# Interface mutations in a minibinder against a Planococcaceae universal stress protein

The surface covered by the binder spanned several helices, neighbouring loops and a short stretch of strand on a universal stress protein from Planococcaceae. It presented both nonpolar and charged side chains to the helical, 86-residue minibinder.

Target sequence: MYQHVLVAIDGSDHSKRAAQHAIQLVEGTPQAQVTIICAVDYGKSERESNRGLTSEQIAEAARDYLAPFEDIFHQAGVRVKSVIVHGAPGPAIVSHANEHPYDIVIIGSRGLNPVQEFVLGSVSHKVAKRVKVPVLVIK

Starting binder sequence: MSIIEKIKEEIKELNLEDLSVEEAFDKFADLLMKNGVKSEEYVEELFSEFIEQLLKQKGEEAKEEIGENAQNYHFLFMLMVAIANQ

The predicted pose of the binder on its target:
Amino acid sequence: MYQHVLVAIDGSDHSKRAAQHAIQLVEGTPQAQVTIICAVDYGKSERESNRGLTSEQIAEAARDYLAPFEDIFHQAGVRVKSVIVHGAPGPAIVSHANEHPYDIVIIGSRGLNPVQEFVLGSVSHKVAKRVKVPVLVIK
Amino acid sequence: MSIIEKIKEEIKELNLEDLSVEEAFDKFADLLMKNGVKSEEYVEELFSEFIEQLLKQKGEEAKEEIGENAQNYHFLFMLMVAIANQ
Repeated sequence: MYQHVLVAIDGSDHSKRAAQHAIQLVEGTPQAQVTIICAVDYGKSERESNRGLTSEQIAEAARDYLAPFEDIFHQAGVRVKSVIVHGAPGPAIVSHANEHPYDIVIIGSRGLNPVQEFVLGSVSHKVAKRVKVPVLVIK
Repeated sequence: MSIIEKIKEEIKELNLEDLSVEEAFDKFADLLMKNGVKSEEYVEELFSEFIEQLLKQKGEEAKEEIGENAQNYHFLFMLMVAIANQ
């Protein structure tokens, strides 16, 4: 069914639910691959990217943040890799999803509190509107 | 009063009306750094309080711009906490 699944990870608790749904979606497809994507905006100026941190430190922290999510897939016997892209989350995820041969994009829409729901709604809306493959919004 | 509650009160007292949305998020970032916030749970809670204050002070017409900036900053704040806990 689905051979290459993109899962958007953004630092919220809904990311675990999205990962779990991705596992269900590829169940019975042993050659399927999941790519987890994290968008990081280093800022537009030295001030914004810095807050005392280099872009290299931020990228490393993002990779470390993704490692537990990779473990979820590994423990389920699902092939996984991680991609970190630079830019605002919505546009960066859309560009990546449309430039690679993914079959479906999975993204969370519901958080633990009203602010997470507000933020996730903004990203999931943009992804659902602009991505050219099916989008599964996890609520 | 706990440290998190003191920071929440500081957020409620911010005058954000005359700041651009981006400037407001920068001010919040500086507040998190100043207070040495090291907990993802605290970041989520403080972020929620800040967004509520920003929406209240800027109004509904700024909602889309606030959401876009929130997307850019939320994950960066989570990474800041991850780095601080290394």

All structures and outcomes described here were computed, by predicting each complex and evaluating its interface, rather than measured. Each mutant was built on and compared with the baseline, the best design up to that point.

## 1. D30V

D30V left predicted binding essentially unchanged. Asp30, in binder helix 2, had formed a salt bridge with target Arg51, whereas valine found no consistent partner. Binder Ile83 gained contact with target Gln57, so the bridge was apparently dispensable or compensated. The starting design remained the baseline.

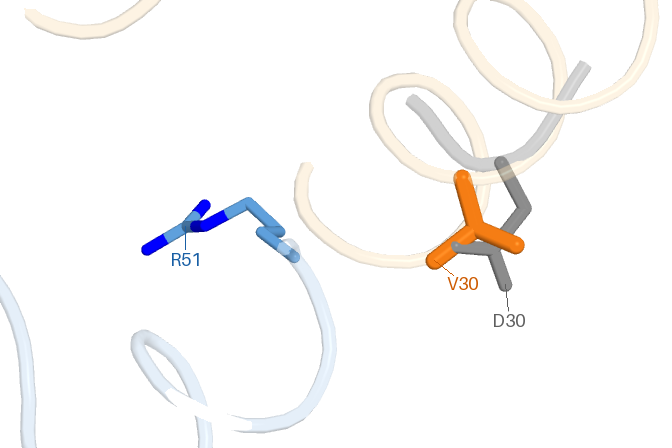
D30V beside target Arg51, with the old side chain gray, the new one orange and target residues blue. These views use one predicted model apiece and draw its polar contacts as dashes; the discussion ignores those that don't recur across predictions.

## 2. H74F

The H74F mutant ranked better and became the baseline. His74, in binder helix 4, had only grazed the target loop of Asp10, Gly11 and Ser12, while phenylalanine settled against Gly11 and Ser12. Glycine leaves the backbone accessible, which probably suited a larger, nonpolar ring.

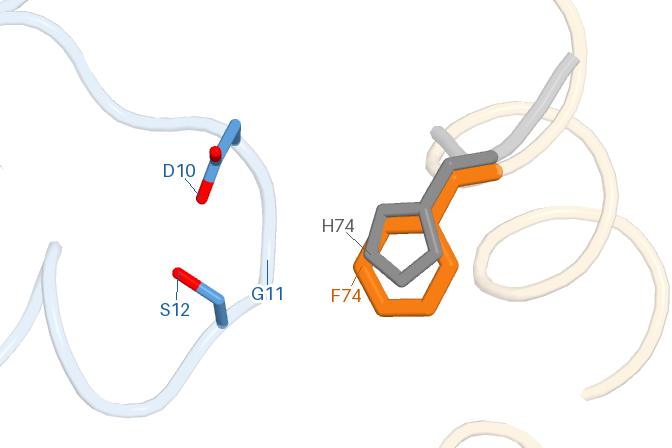
H74F with target Asp10, Gly11 and Ser12.

## 3. S48N and Q71D

Together, S48N and Q71D improved predicted binding, and both were kept. In binder helix 3, Ser48 had rested against target Val115; Asn48 instead met Gln116 and made a backbone hydrogen bond with it. Binder Asp71 preserved glutamine's hydrogen bond to target Ser122 and contact with Val123. Neither mutation's contribution was isolated.

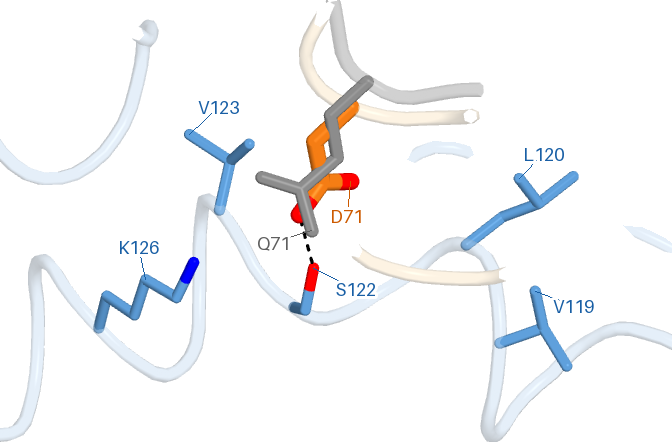
Q71D with target Val119, Leu120, Ser122, Val123 and Lys126.

## 4. D71F

D71F ranked far worse and was discarded. The binder could no longer be placed reliably, leaving its new contacts unknown. Phenylalanine cannot reproduce aspartate's side-chain hydrogen bond to target Ser122, and its bulk may have fitted poorly beside Val123.

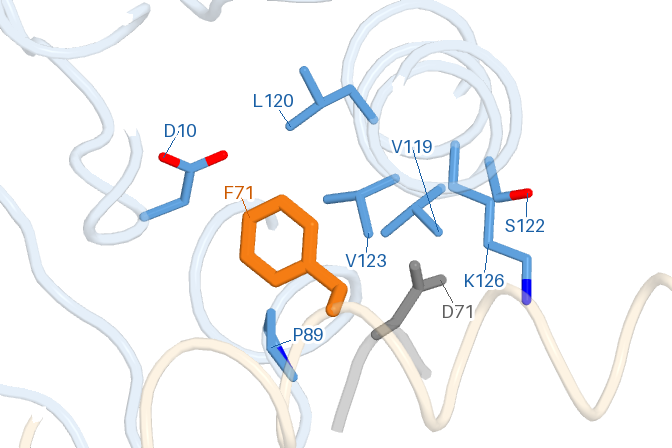
D71F amid target residues including Pro89, Ser122 and Val123.

## 5. D26H

Predicted binding was about the same with D26H, which was not retained. Binder Asp26 had formed salt bridges with target Arg47 and Arg51, plus a backbone hydrogen bond with Arg51. Histidine instead hydrogen-bonded to target Glu48, suggesting that this patch of mixed charge accepted alternative polar partners.

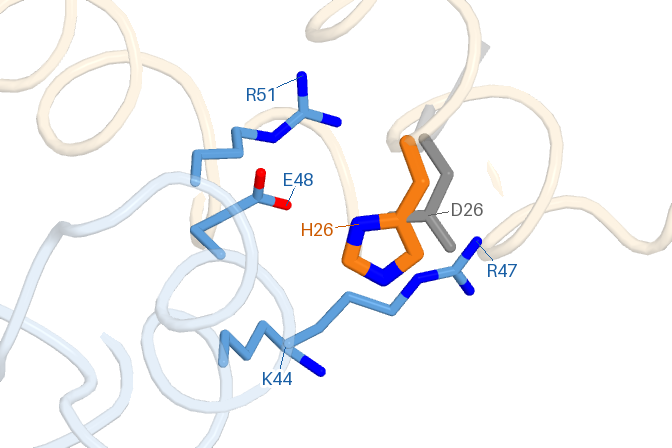
D26H with target Lys44, Arg47, Glu48 and Arg51.

## 6. D71Q, F74I and L79M

The modelled interaction became far weaker with D71Q, F74I and L79M, and the baseline stood. Binder Gln71 touched target Pro89 and Val123 but lacked the Ser122 hydrogen bond. Binder Ile74 lost the ring's contacts with target Gly11, Ser12 and Arg110, while Met79 additionally reached target Ile58 and Tyr65. The losses plausibly outweighed that gain, although their effects could not be separated.

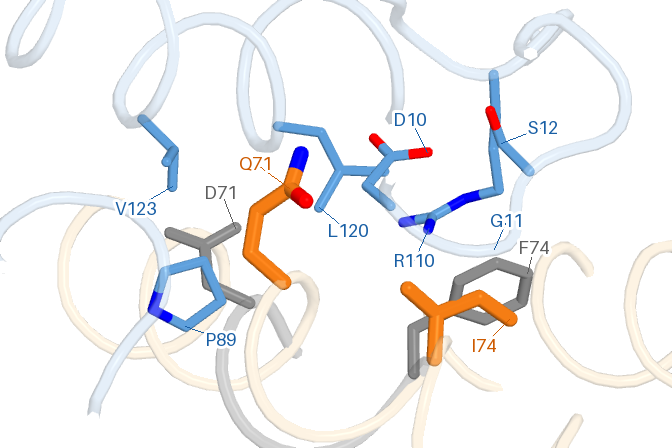
D71Q and F74I with target residues including Gly11, Ser12, Pro89, Arg110 and Val123.

## 7. E22K

The E22K mutant was predicted to bind more weakly and was dropped. Glu22, in binder helix 2, had formed a salt bridge with target Lys44; lysine made no lasting contact. The charge reversal probably removed a useful attraction.

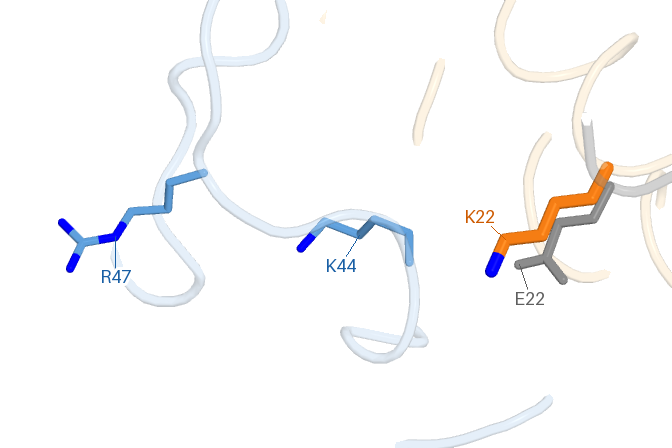
E22K with target Lys44 and Arg47.

## 8. E22G, F47L and F74V

Combining E22G, F47L and F74V sharply reduced predicted binding, and none was kept. No dependable binding geometry emerged. In the baseline, binder Glu22 paired with target Lys44, both phenylalanines lay against target Arg110, and Phe74 also covered target Gly11 and Ser12. Shrinking all three side chains may have removed too much support at once.

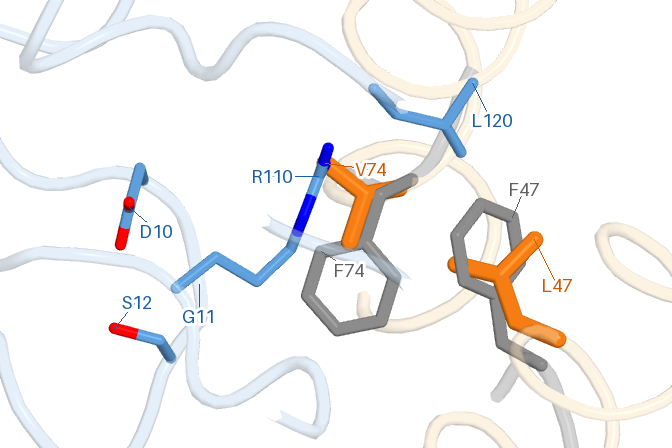
F74V and F47L with target Asp10, Gly11, Ser12, Arg110 and Leu120.

## 9. E52A and M78I

The mutant carrying E52A and M78I ranked about level with the baseline and was not adopted. Binder position 52 stayed peripheral, near target Val115. Binder position 78 exchanged contact with target Gly11 for Tyr65, and binder Asp71 gained a salt bridge with target Arg110, without evident net benefit.

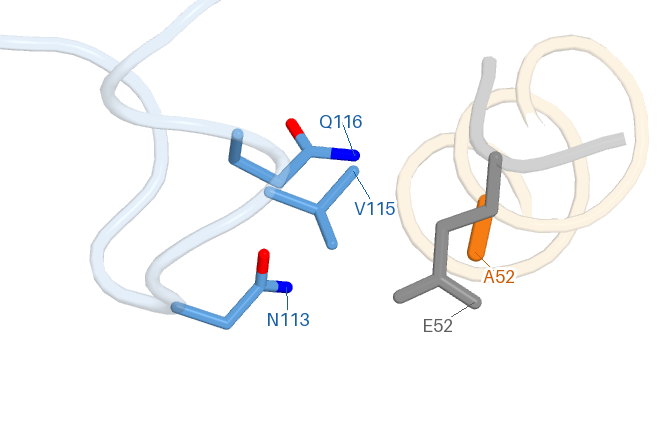
E52A with target Asn113, Val115 and Gln116.

## 10. F47Y

F47Y made the modelled interaction much weaker and was rejected. Phe47, in binder helix 3, had leaned against target Arg110, but the mutant's placement was uncertain. Tyrosine adds only a hydroxyl, so the site may have lacked room or a hydrogen-bond partner for it, either at the interface or within the binder.

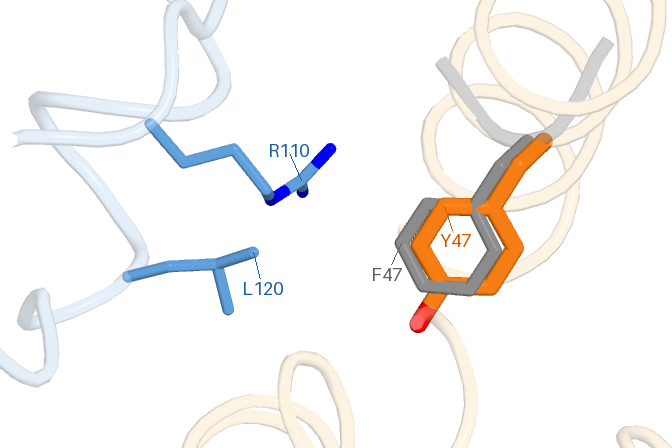
F47Y with target Arg110 and Leu120.

## 11. N72Y and F75V

With N72Y and F75V, the design ranked far worse, and neither was carried forward. The complex could not be modelled with confidence. Binder Asn72 had only skimmed target Ala88 and Pro89, whereas binder Phe75 had nestled among target Asp10, Gly11, Cys38, Val40 and Tyr65. Valine may have underfilled that site, tyrosine may have crowded position 72, or both.

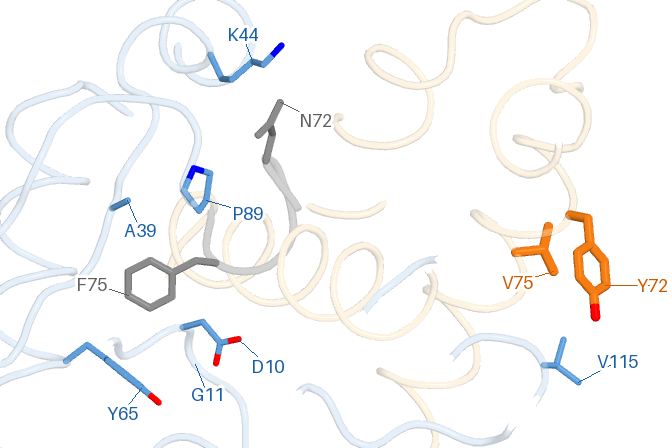
F75V and N72Y laid onto the earlier design's pose, with target residues including Gly11, Lys44, Tyr65 and Pro89.

## 12. N72S

The N72S mutant was predicted to bind more tightly and became the baseline. Unlike the loosely engaged asparagine, serine hydrogen-bonded to target Asp41 and contacted Lys44. Binder Asn69 and Glu40 gained hydrogen bonds to target Lys44 and Tyr65, respectively, although Phe75 lost contact with target Gly11, and Leu76 with target Ile58. The smaller side chain may have let helix 4 settle differently.

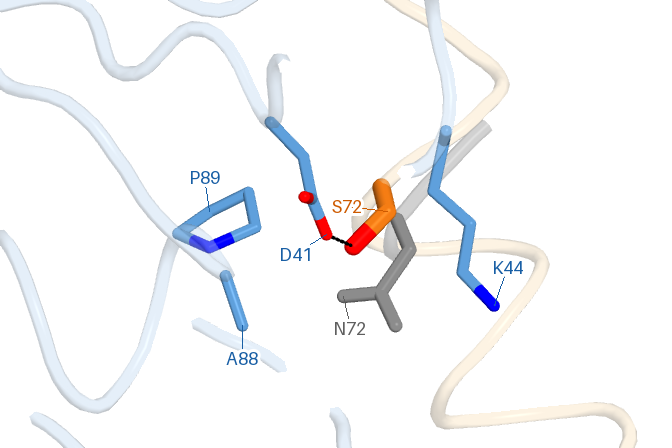
N72S with target Asp41, Lys44, Ala88 and Pro89.

## 13. E52M and M78E

Predicted binding was reduced by E52M with M78E, so the baseline stayed. Binder Met52 gained contacts with target Val115 and Gln116, but Glu78 scarcely reached target Gly11, where methionine had rested. Binder Glu40 also lost its bonds to target Lys16 and Tyr65. A carboxylate at position 78 may have been costly to bury, though it was not tested alone.

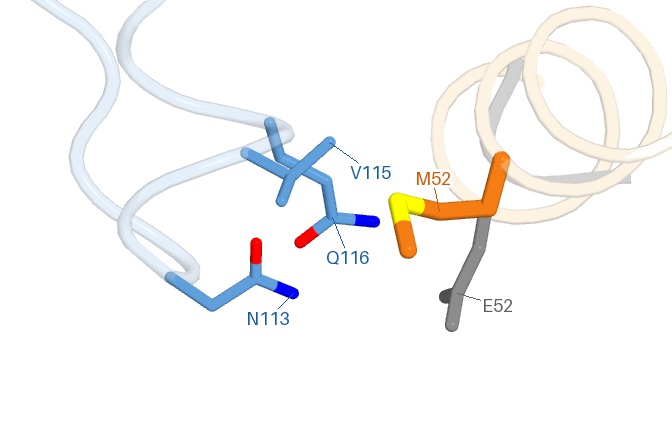
E52M with target Asn113, Val115 and Gln116.

## 14. D26N

D26N made no clear difference to predicted binding and was set aside. Asparagine kept the backbone hydrogen bond with target Arg51, while shedding both the Arg47 salt bridge and the like-charge approach to Glu48. Lost attraction and relieved repulsion may have roughly cancelled.

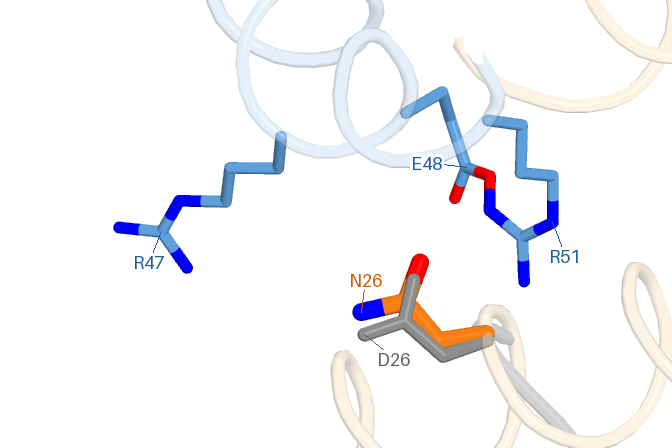
D26N with target Arg47, Glu48 and Arg51.

## 15. D26N, A29N and L76F

The combination of D26N, A29N and L76F ranked worse and was not kept. Both asparagines merely brushed target Arg51, and position 26 lost its backbone hydrogen bond. Binder Phe76 retained leucine's contact with target Ser45 but traded Lys44 for Ile58, while binder Ile83 lost target Gln57. Since D26N alone was neutral, one or both added mutations were probably involved.

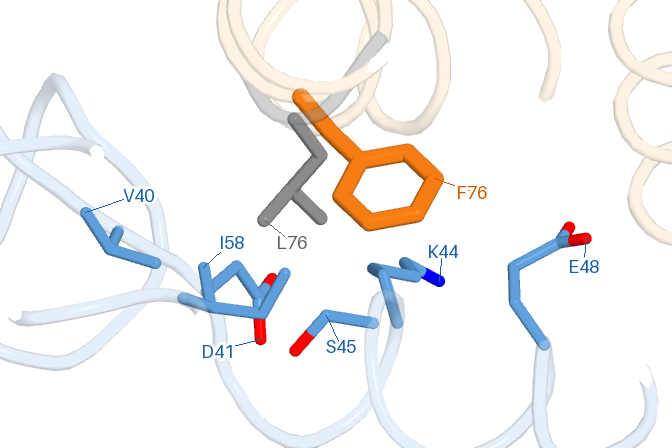
L76F with target residues including Lys44, Ser45 and Ile58.

## 16. D26N, Y42D and M78I

The modelled interaction grew stronger with D26N, Y42D and M78I, and all three were kept. Binder Asn26 retained the backbone hydrogen bond with target Arg51, Ile78 contacted target Tyr65 instead of Gly11, and Glu22 gained packing against target Arg47. Binder position 42 had no persistent target contact before or after. D26N had been neutral alone, as had M78I alongside E52A, so the contacts did not readily explain the improvement.

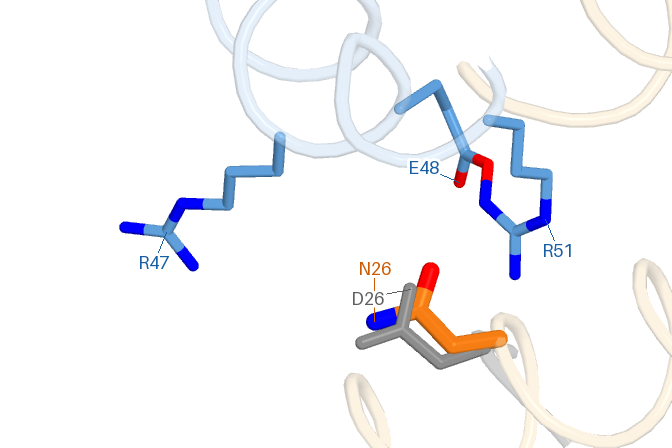
D26N beside target Arg47, Glu48 and Arg51.

## Final design

Mutant 16 was the best overall, ranking far better than the start, with a confidently predicted interface. It carried D26N, Y42D, S48N, Q71D, N72S, H74F and M78I.

Final binder sequence: MSIIEKIKEEIKELNLEDLSVEEAFNKFADLLMKNGVKSEEDVEELFNEFIEQLLKQKGEEAKEEIGENADSYFFLFILMVAIANQ

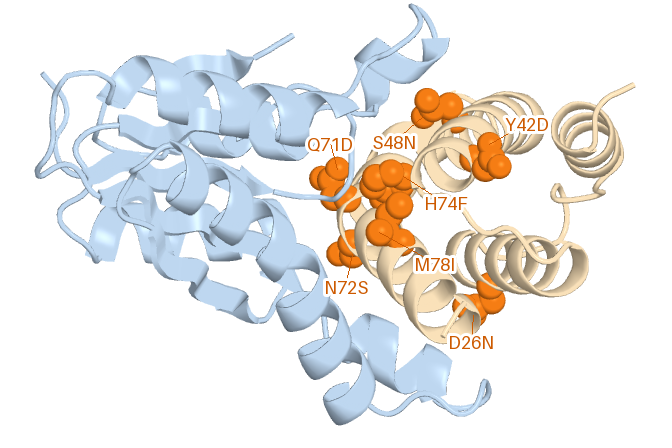
The final complex, with the target pale blue, the binder pale orange and side chains differing from the start as orange spheres.

## What the predictions favored

Binder helix 4 carried much of the modelled interface. The predictions favored phenylalanine at position 74 against the target's Gly11 loop, with Phe75 alongside and Phe47 retained in helix 3. Nonpolar binder residues 78, 79 and 83 covered the target surface around Ala61 and Tyr65.

Compact polar side chains were preferred nearby: binder Ser72 facing target Asp41 and, introduced as a pair, binder Asp71 and Asn48 facing target Ser122 and Gln116. An acidic residue at binder position 22 suited target Lys44, whereas the charges at positions 26 and 30 were individually replaceable.

The predictions disfavored phenylalanine at binder position 71, tyrosine at 47 and lysine at 22. Combined mutations also argued, less directly, against smaller aliphatic residues at 74 or 75 and a negative charge at 78.